User: Which surface of the target does this binder cover?

Model: The target is an ArpU family transcriptional regulator from Paenibacillus. The 74-residue minibinder lays two helices across a mostly helical surface, toward the target's C-terminus, and also meets its N-terminal stretch. All structures and binding outcomes here are computed, not measured.

User: The target sequence is: MNRMIVKSVTPQFDKNQLLNAMKSLFEQYDICKRTPGNPDRDEYASAVESAVERLSDKEKELITQRYMIDYYRKDYQVYSFILDPPISKETYMKIRHRAFSKLFIMLSEKGIVREGDV

The starting binder is: NKPIEEGMEFDRDIIGLLNDLIAIHQRTLANAERDGLTPAEIARTESLVREKKAIAKELSEFLAELEAMAAALQ

The two are predicted to dock like this:
């Protein structure tokens, strides 16, 4: 069995690289949303939004609240004060990792996230 | 066994996502003439289908091994 293939779709083995790639993606998303009217930036934002819509309800809420409404929020603000009900940091990180893994799969084929960067 | 079961649930979720993407790409191929896809776009879409099918198959086989081990422990 080729463990490299499984690793490329489920990047659970390099959580730091995945985290950094997704932070960069949502930083760019924020820029695109703040500067509407450019076709390339609008397409980028739309692709990210479409991928987020495919997440589970818990995943979508976490990603939306932490990274899409106000990019500069802190993790603890989201898991302790914004999510209802509040969740533990450990649960938050598990849900976030699942969401990021799915987003990577969906967005890497569009050239928005490069597999070599994770 | 809760961490193992959670991992199996995630793998099932990923397989489902891969199958959904395959279906989207197969629809893209079915509409290729209508949407004016170039031969290069068609070939890339076909490659994405093949790649995701292979990954889904490998992940499904791994999951079946885990399910068999879980059943043997009961």
């Amino acid at each position: 069995m080729n463990r490299m293939i499984v690793k490329s779709v489920t990047p659970q083995f390099d959580k730091n690289q995945l985290l950094n790639a997704m932070k960069s993606l949502f930083e760019q998303y924020d820029i695109c949303k703040r500067t509407p009217g450019n076709p390339d930036r609008d397409e980028y934002a739309s692709a990210v939004e479409s991928a987020v819509e495919r997440l589970s309800d818990k995943e979508k809420e976490l990603i939306t609240q932490r990274y899409m409404i106000d990019y500069y929020r802190k993790d603890y603000q989201v898991y302790s004060f914004i999510l209802d009900p509040p969740i533990s940091k450990e649960t938050y990180m598990k849900i976030r990792h699942r969401a990021f893994s799915k987003l990577f799969i969906m967005l890497s084929e569009k050239g928005i996230v490069r597999e070599g960067d994770v | 066994n809760k961490p193992i079961e959670e991992g199996m649930e995630f793998d099932r979720d990923i397989i489902g996502l891969l199958n959904d993407l395959i279906a989207i790409h197969q629809r893209t191929l079915a509409n290729a003439e209508r949407d004016g896809l170039t031969p290069a776009e068609i070939a890339r879409t076909e490659s994405l289908v093949r790649e995701k099918k292979a990954i889904a198959k490998e992940l499904s086989e791994f999951l079946a091994e885990l399910e068999a081990m879980a059943a043997a422990l009961q």

Is there any binding penalty from Leu18Trp/Phe62Asp?

Model: Yes, a large one is predicted. Binder Leu18, in helix 1, grazes target Val9 and Ile105, while Phe62, in helix 2, rests on target Met1. The variant cannot be placed reliably. Added bulk or added charge could be responsible, but this trial cannot separate them.

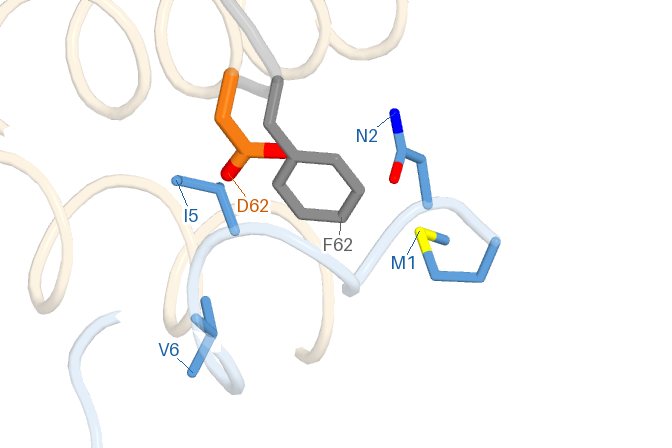
Phe62Asp, with the old side chain gray, the new one orange, and target Met1, Asn2, Ile5 and Val6 blue. Here and below, any dashes link polar atoms that lie close in one sampled model; the text counts only contacts that most of the models share.

User: Is Phe10Tyr favourable for binding?

Model: No, it is predicted to be unfavourable. Binder Phe10, in helix 1, lies against target Arg98, and with tyrosine the binding pose becomes uncertain. The site may have trouble accommodating the extra hydroxyl.

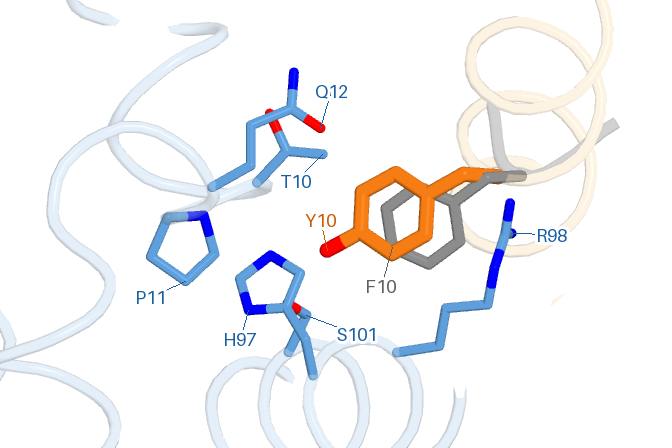
Phe10Tyr laid onto the earlier pose, near target Pro11, His97, Arg98 and Ser101.

User: How does Asp13Pro compare with the running best?

Model: It probably underperforms by a wide margin. Binder Asp13 forms a salt bridge with target Lys102, despite sitting near the like-charged Glu59. The variant has no dependable pose. Proline removes the charge and may also distort helix 1.

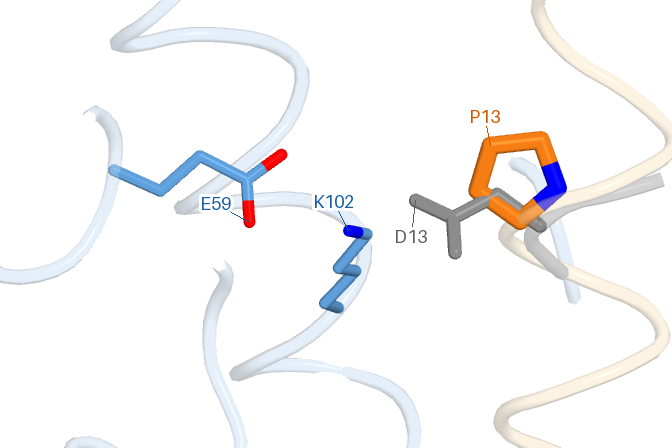
Asp13Pro laid onto the earlier pose, beside target Glu59 and Lys102.

User: Does Arg44Lys carry a penalty?

Model: None is predicted, and no bonus either, so the start remains the running best. Binder Arg44, in helix 2, hydrogen-bonds to the backbone of target Glu109. Lysine only brushes that residue, but binder Lys52 gains packing against it, which may compensate.

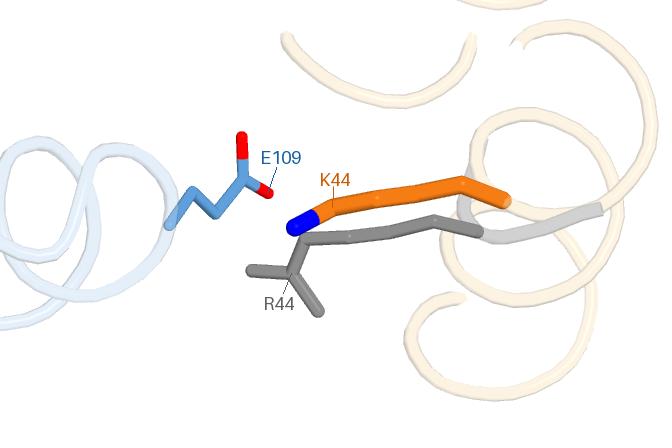
Arg44Lys beside target Glu109.

User: Would Ile24Glu help binding?

Model: Yes, the prediction is favourable, and this becomes the running best. Binder Ile24, in helix 1, scarcely reaches target Arg54, whereas glutamate forms a salt bridge with it. An acid seems to make better use of this positive neighbour than a hydrocarbon does.

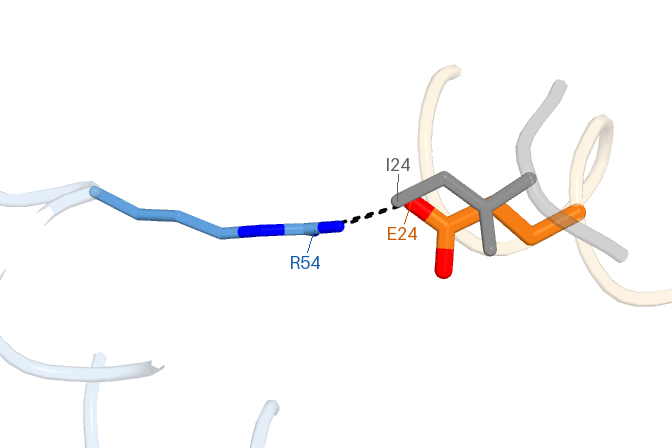
Ile24Glu beside target Arg54.

User: Evaluate Phe62His against the design carrying Glu24.

Model: It probably outperforms that design and is carried forward. Neither ring holds a steady target contact in this comparison, but the pose shifts. Binder Glu6 gains packing on target Lys94, and binder Phe10 on His97 and Ser101, while binder Ile14 leaves target Ile105. The benefit may therefore come indirectly, through the seating of helix 1.

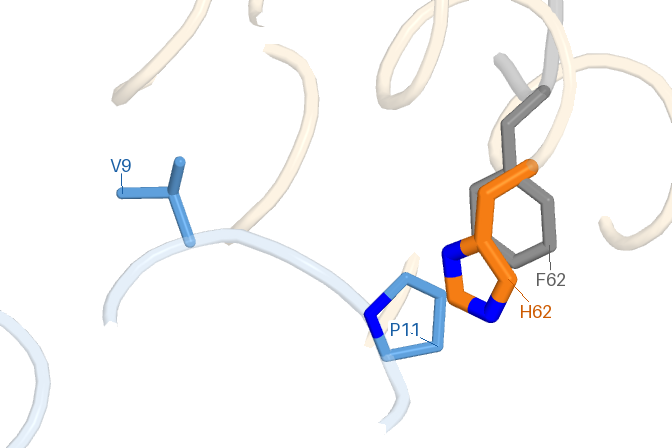
Phe62His near target Val9 and Pro11.

User: Any binding cost from Glu9Gln?

Model: Yes, a cost is predicted. In the running best, binder Glu9 in helix 1 forms a salt bridge with target Arg98. Glutamine makes no lasting contact, and the bridge from binder Asp13 to target Lys102 also disappears. A neutral amide apparently offers nothing to replace those interactions.

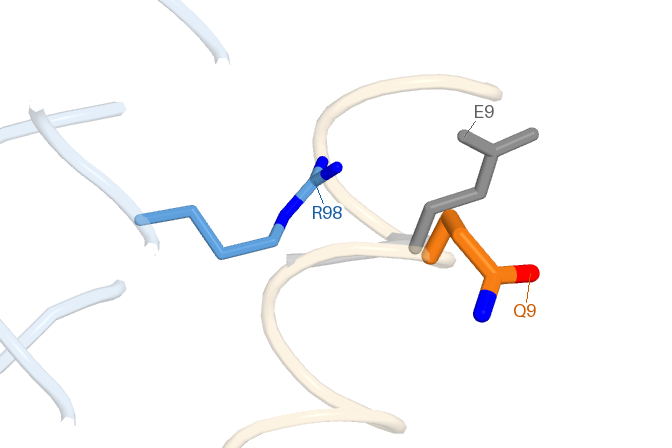
Glu9Gln beside target Arg98.

User: Is Glu51Gln a favourable change?

Model: It is predicted to be neutral and is not kept. Binder Glu51, in helix 2, only skims target Met1 and Asn2, and glutamine has no steady partner. Binder Leu17 also loses its packing on target Ile105, without evident cost. The charge here seems to matter little.

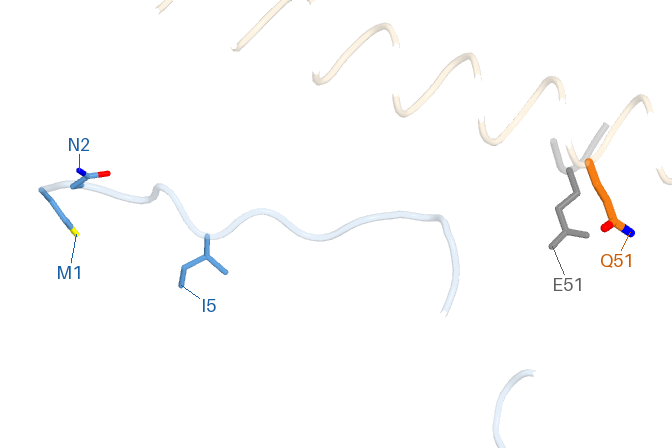
Glu51Gln near target Met1, Asn2 and Ile5.

User: How does Arg44Asp fare against the running best?

Model: It probably falls far behind. The hydrogen bond to the backbone of target Glu109 is lost, with nothing in its place. Since lysine is tolerated without that bond, the likelier problem is a short, negative side chain near an acidic target residue.

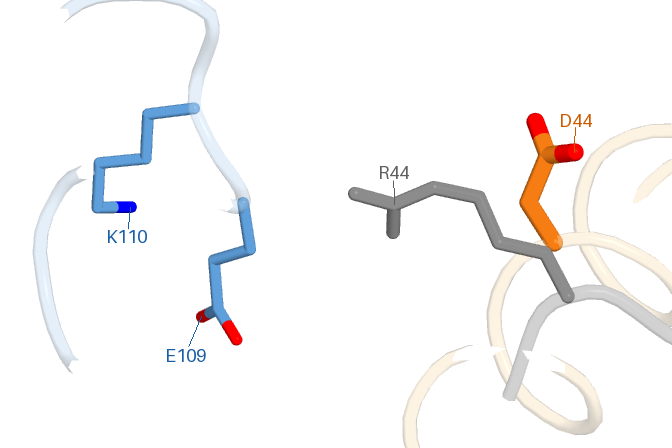
Arg44Asp near target Glu109 and Lys110.

User: Is there a penalty for His62Ser?

Model: Yes, binding is predicted to suffer. Neither residue touches the target steadily, but the earlier rearrangement partly reverses. Binder Ile14 returns to target Ile105, while binder Glu6 and Phe10 lose packing on target Lys94 and His97, respectively. Histidine may favour a pose that neither serine nor phenylalanine supports, though its own contacts do not explain how.

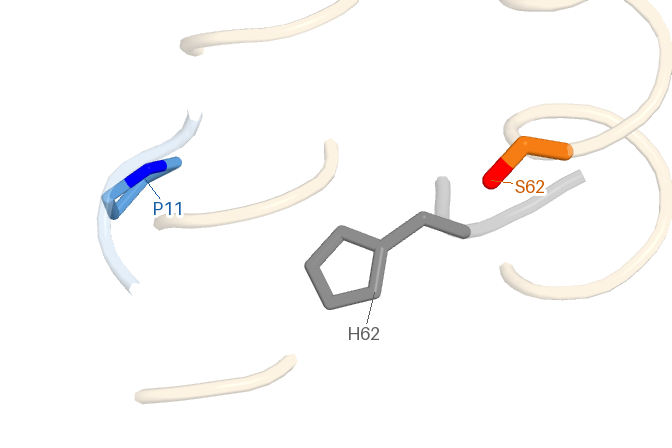
His62Ser near target Pro11.

User: Does Phe10Glu favour binding?

Model: No, the prediction is unfavourable. Binder Phe10 now nestles against target His97, Arg98 and Ser101, while glutamate hardly meets Arg98. Packing also drops away between binder Glu6 and target Lys94, and between binder Leu17 and target Ile105. Opposite charge seems a poor substitute for the ring's broad surface.

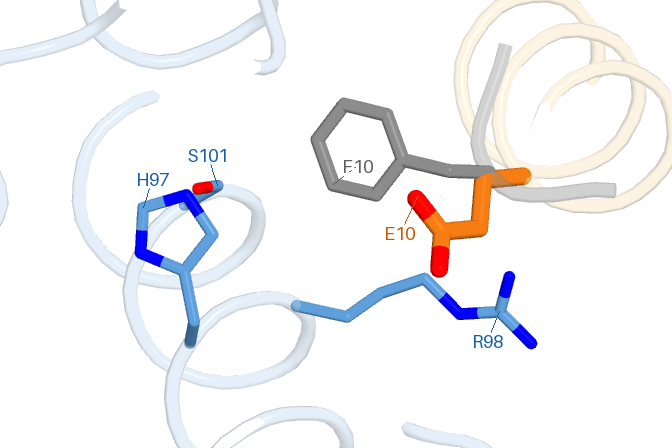
Phe10Glu beside target His97, Arg98 and Ser101.

User: Weigh Phe10Ala against the running best.

Model: It probably underperforms. Alanine gives up the packing on target His97, Arg98 and Ser101, keeping only a faint touch on Arg98. Together with tyrosine and glutamate, this suggests that the site prefers a large, nonpolar side chain.

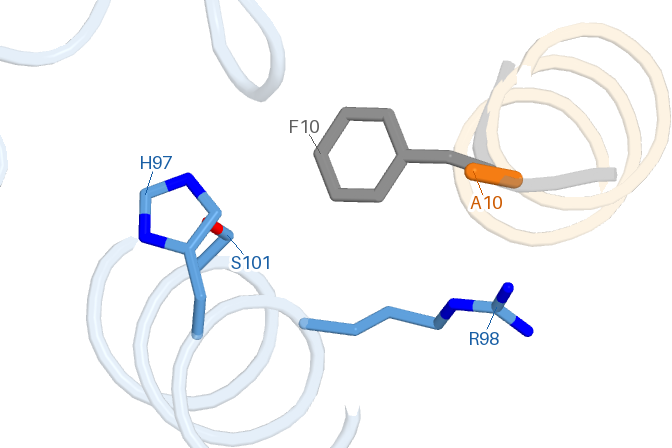
Phe10Ala beside target His97, Arg98 and Ser101.

User: Any penalty from Glu6Asp?

Model: None; it is a predicted bonus and joins the running best. Both acids, early in binder helix 1, lie against target Lys94 and form a salt bridge with it. The contacts do not explain the gain, although a shorter side chain may lose less freedom on pairing.

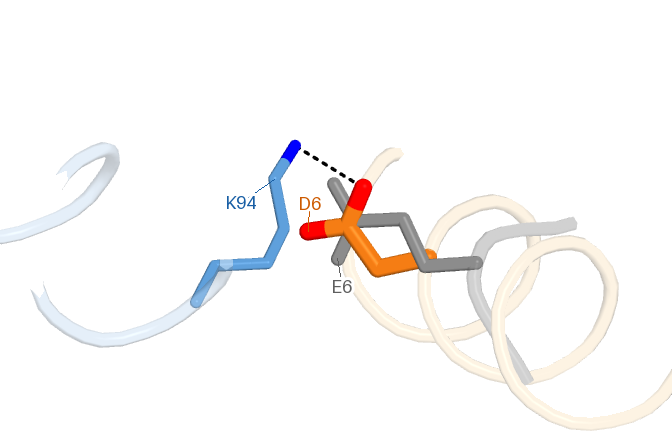
Glu6Asp beside target Lys94.

User: Is Glu9Tyr/Ile55His favourable?

Model: Yes, binding is predicted to improve, and both changes are kept. Binder Tyr9 gives up the salt bridge to target Arg98 but still lies against it, as aromatic rings often do with arginine. In helix 2, binder position 55 trades target Val9 for Ile105, and binder Lys52 gains packing on target Glu109. Neither change is tested alone, so the credit belongs to the pair.

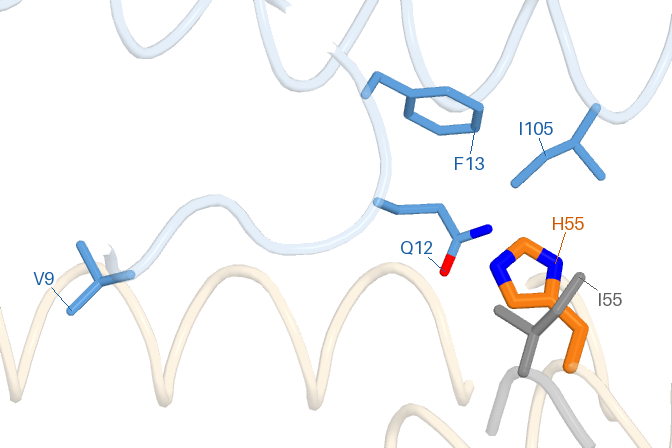
Ile55His among target Val9, Gln12, Phe13 and Ile105.

User: How does Ile4Thr compare?

Model: It probably matches the running best, which stays unchanged. Near the start of binder helix 1, neither side chain engages the target steadily, which may be why the added polarity makes little difference.

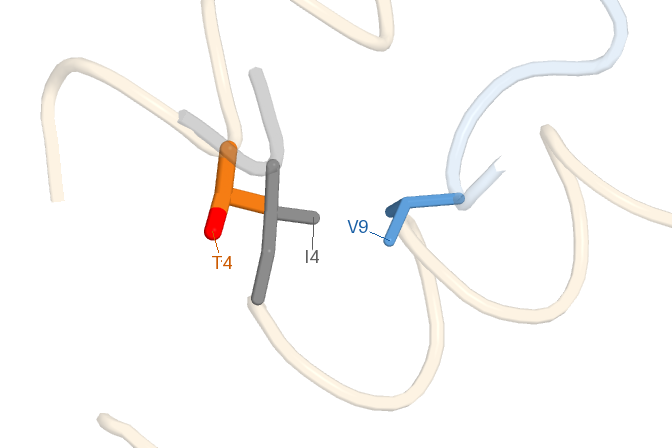
Ile4Thr with target Val9.

User: Does Pro3Met cost any binding?

Model: Neither a cost nor a bonus is expected, and Pro3 stays. This position also lies at the beginning of binder helix 1, and neither proline nor methionine finds a lasting partner on the target.

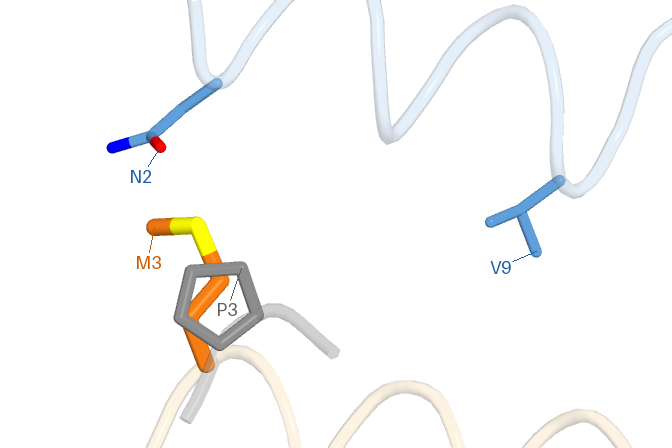
Pro3Met with target Asn2 and Val9.

User: Which design ranks best overall?

Model: The variant carrying Glu6Asp/Glu9Tyr/Ile24Glu/Ile55His/Phe62His ranks far above the start, with a confidently predicted interface.

Its sequence is: NKPIEDGMYFDRDIIGLLNDLIAEHQRTLANAERDGLTPAEIARTESLVREKKAHAKELSEHLAELEAMAAALQ

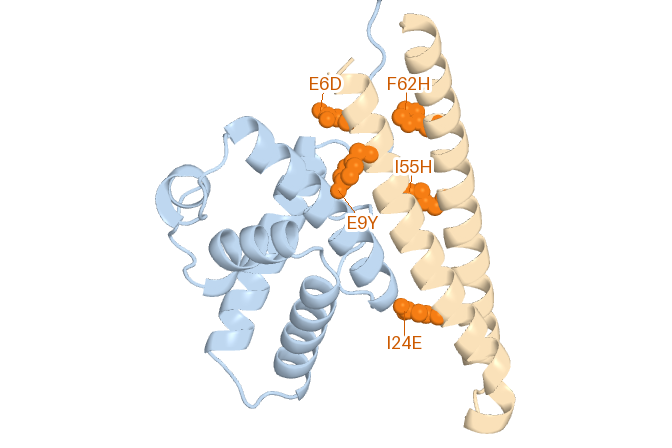
The final complex, with the target pale blue, the binder pale orange, and side chains that differ from the start as orange spheres.

User: What does this target want from a binder?

Model: The predictions favour nonpolar packing along helix 1. Binder Phe10 covers target His97, Arg98 and Ser101, while binder Ile14, Leu17 and Leu18 together cover target Lys102, Ile105 and Met106. Binder acids meet the target's positive residues: Asp6 pairs with Lys94, Asp13 with Arg98 and Lys102, and Glu24 with Arg54.

Around target Glu109, they favour hydrogen-bond donors and positive charge, supplied by binder His25, Arg44 and Lys52, with Leu48 packing alongside. They also favour binder Tyr9 and His55 taken together, and His62, which rests on target Pro11 in the final model.

On the binder, they argue against proline at 13, aspartate at 44, glutamine at 9, serine at 62, the Leu18Trp/Phe62Asp pair, and replacing Phe10 with a smaller or more polar side chain.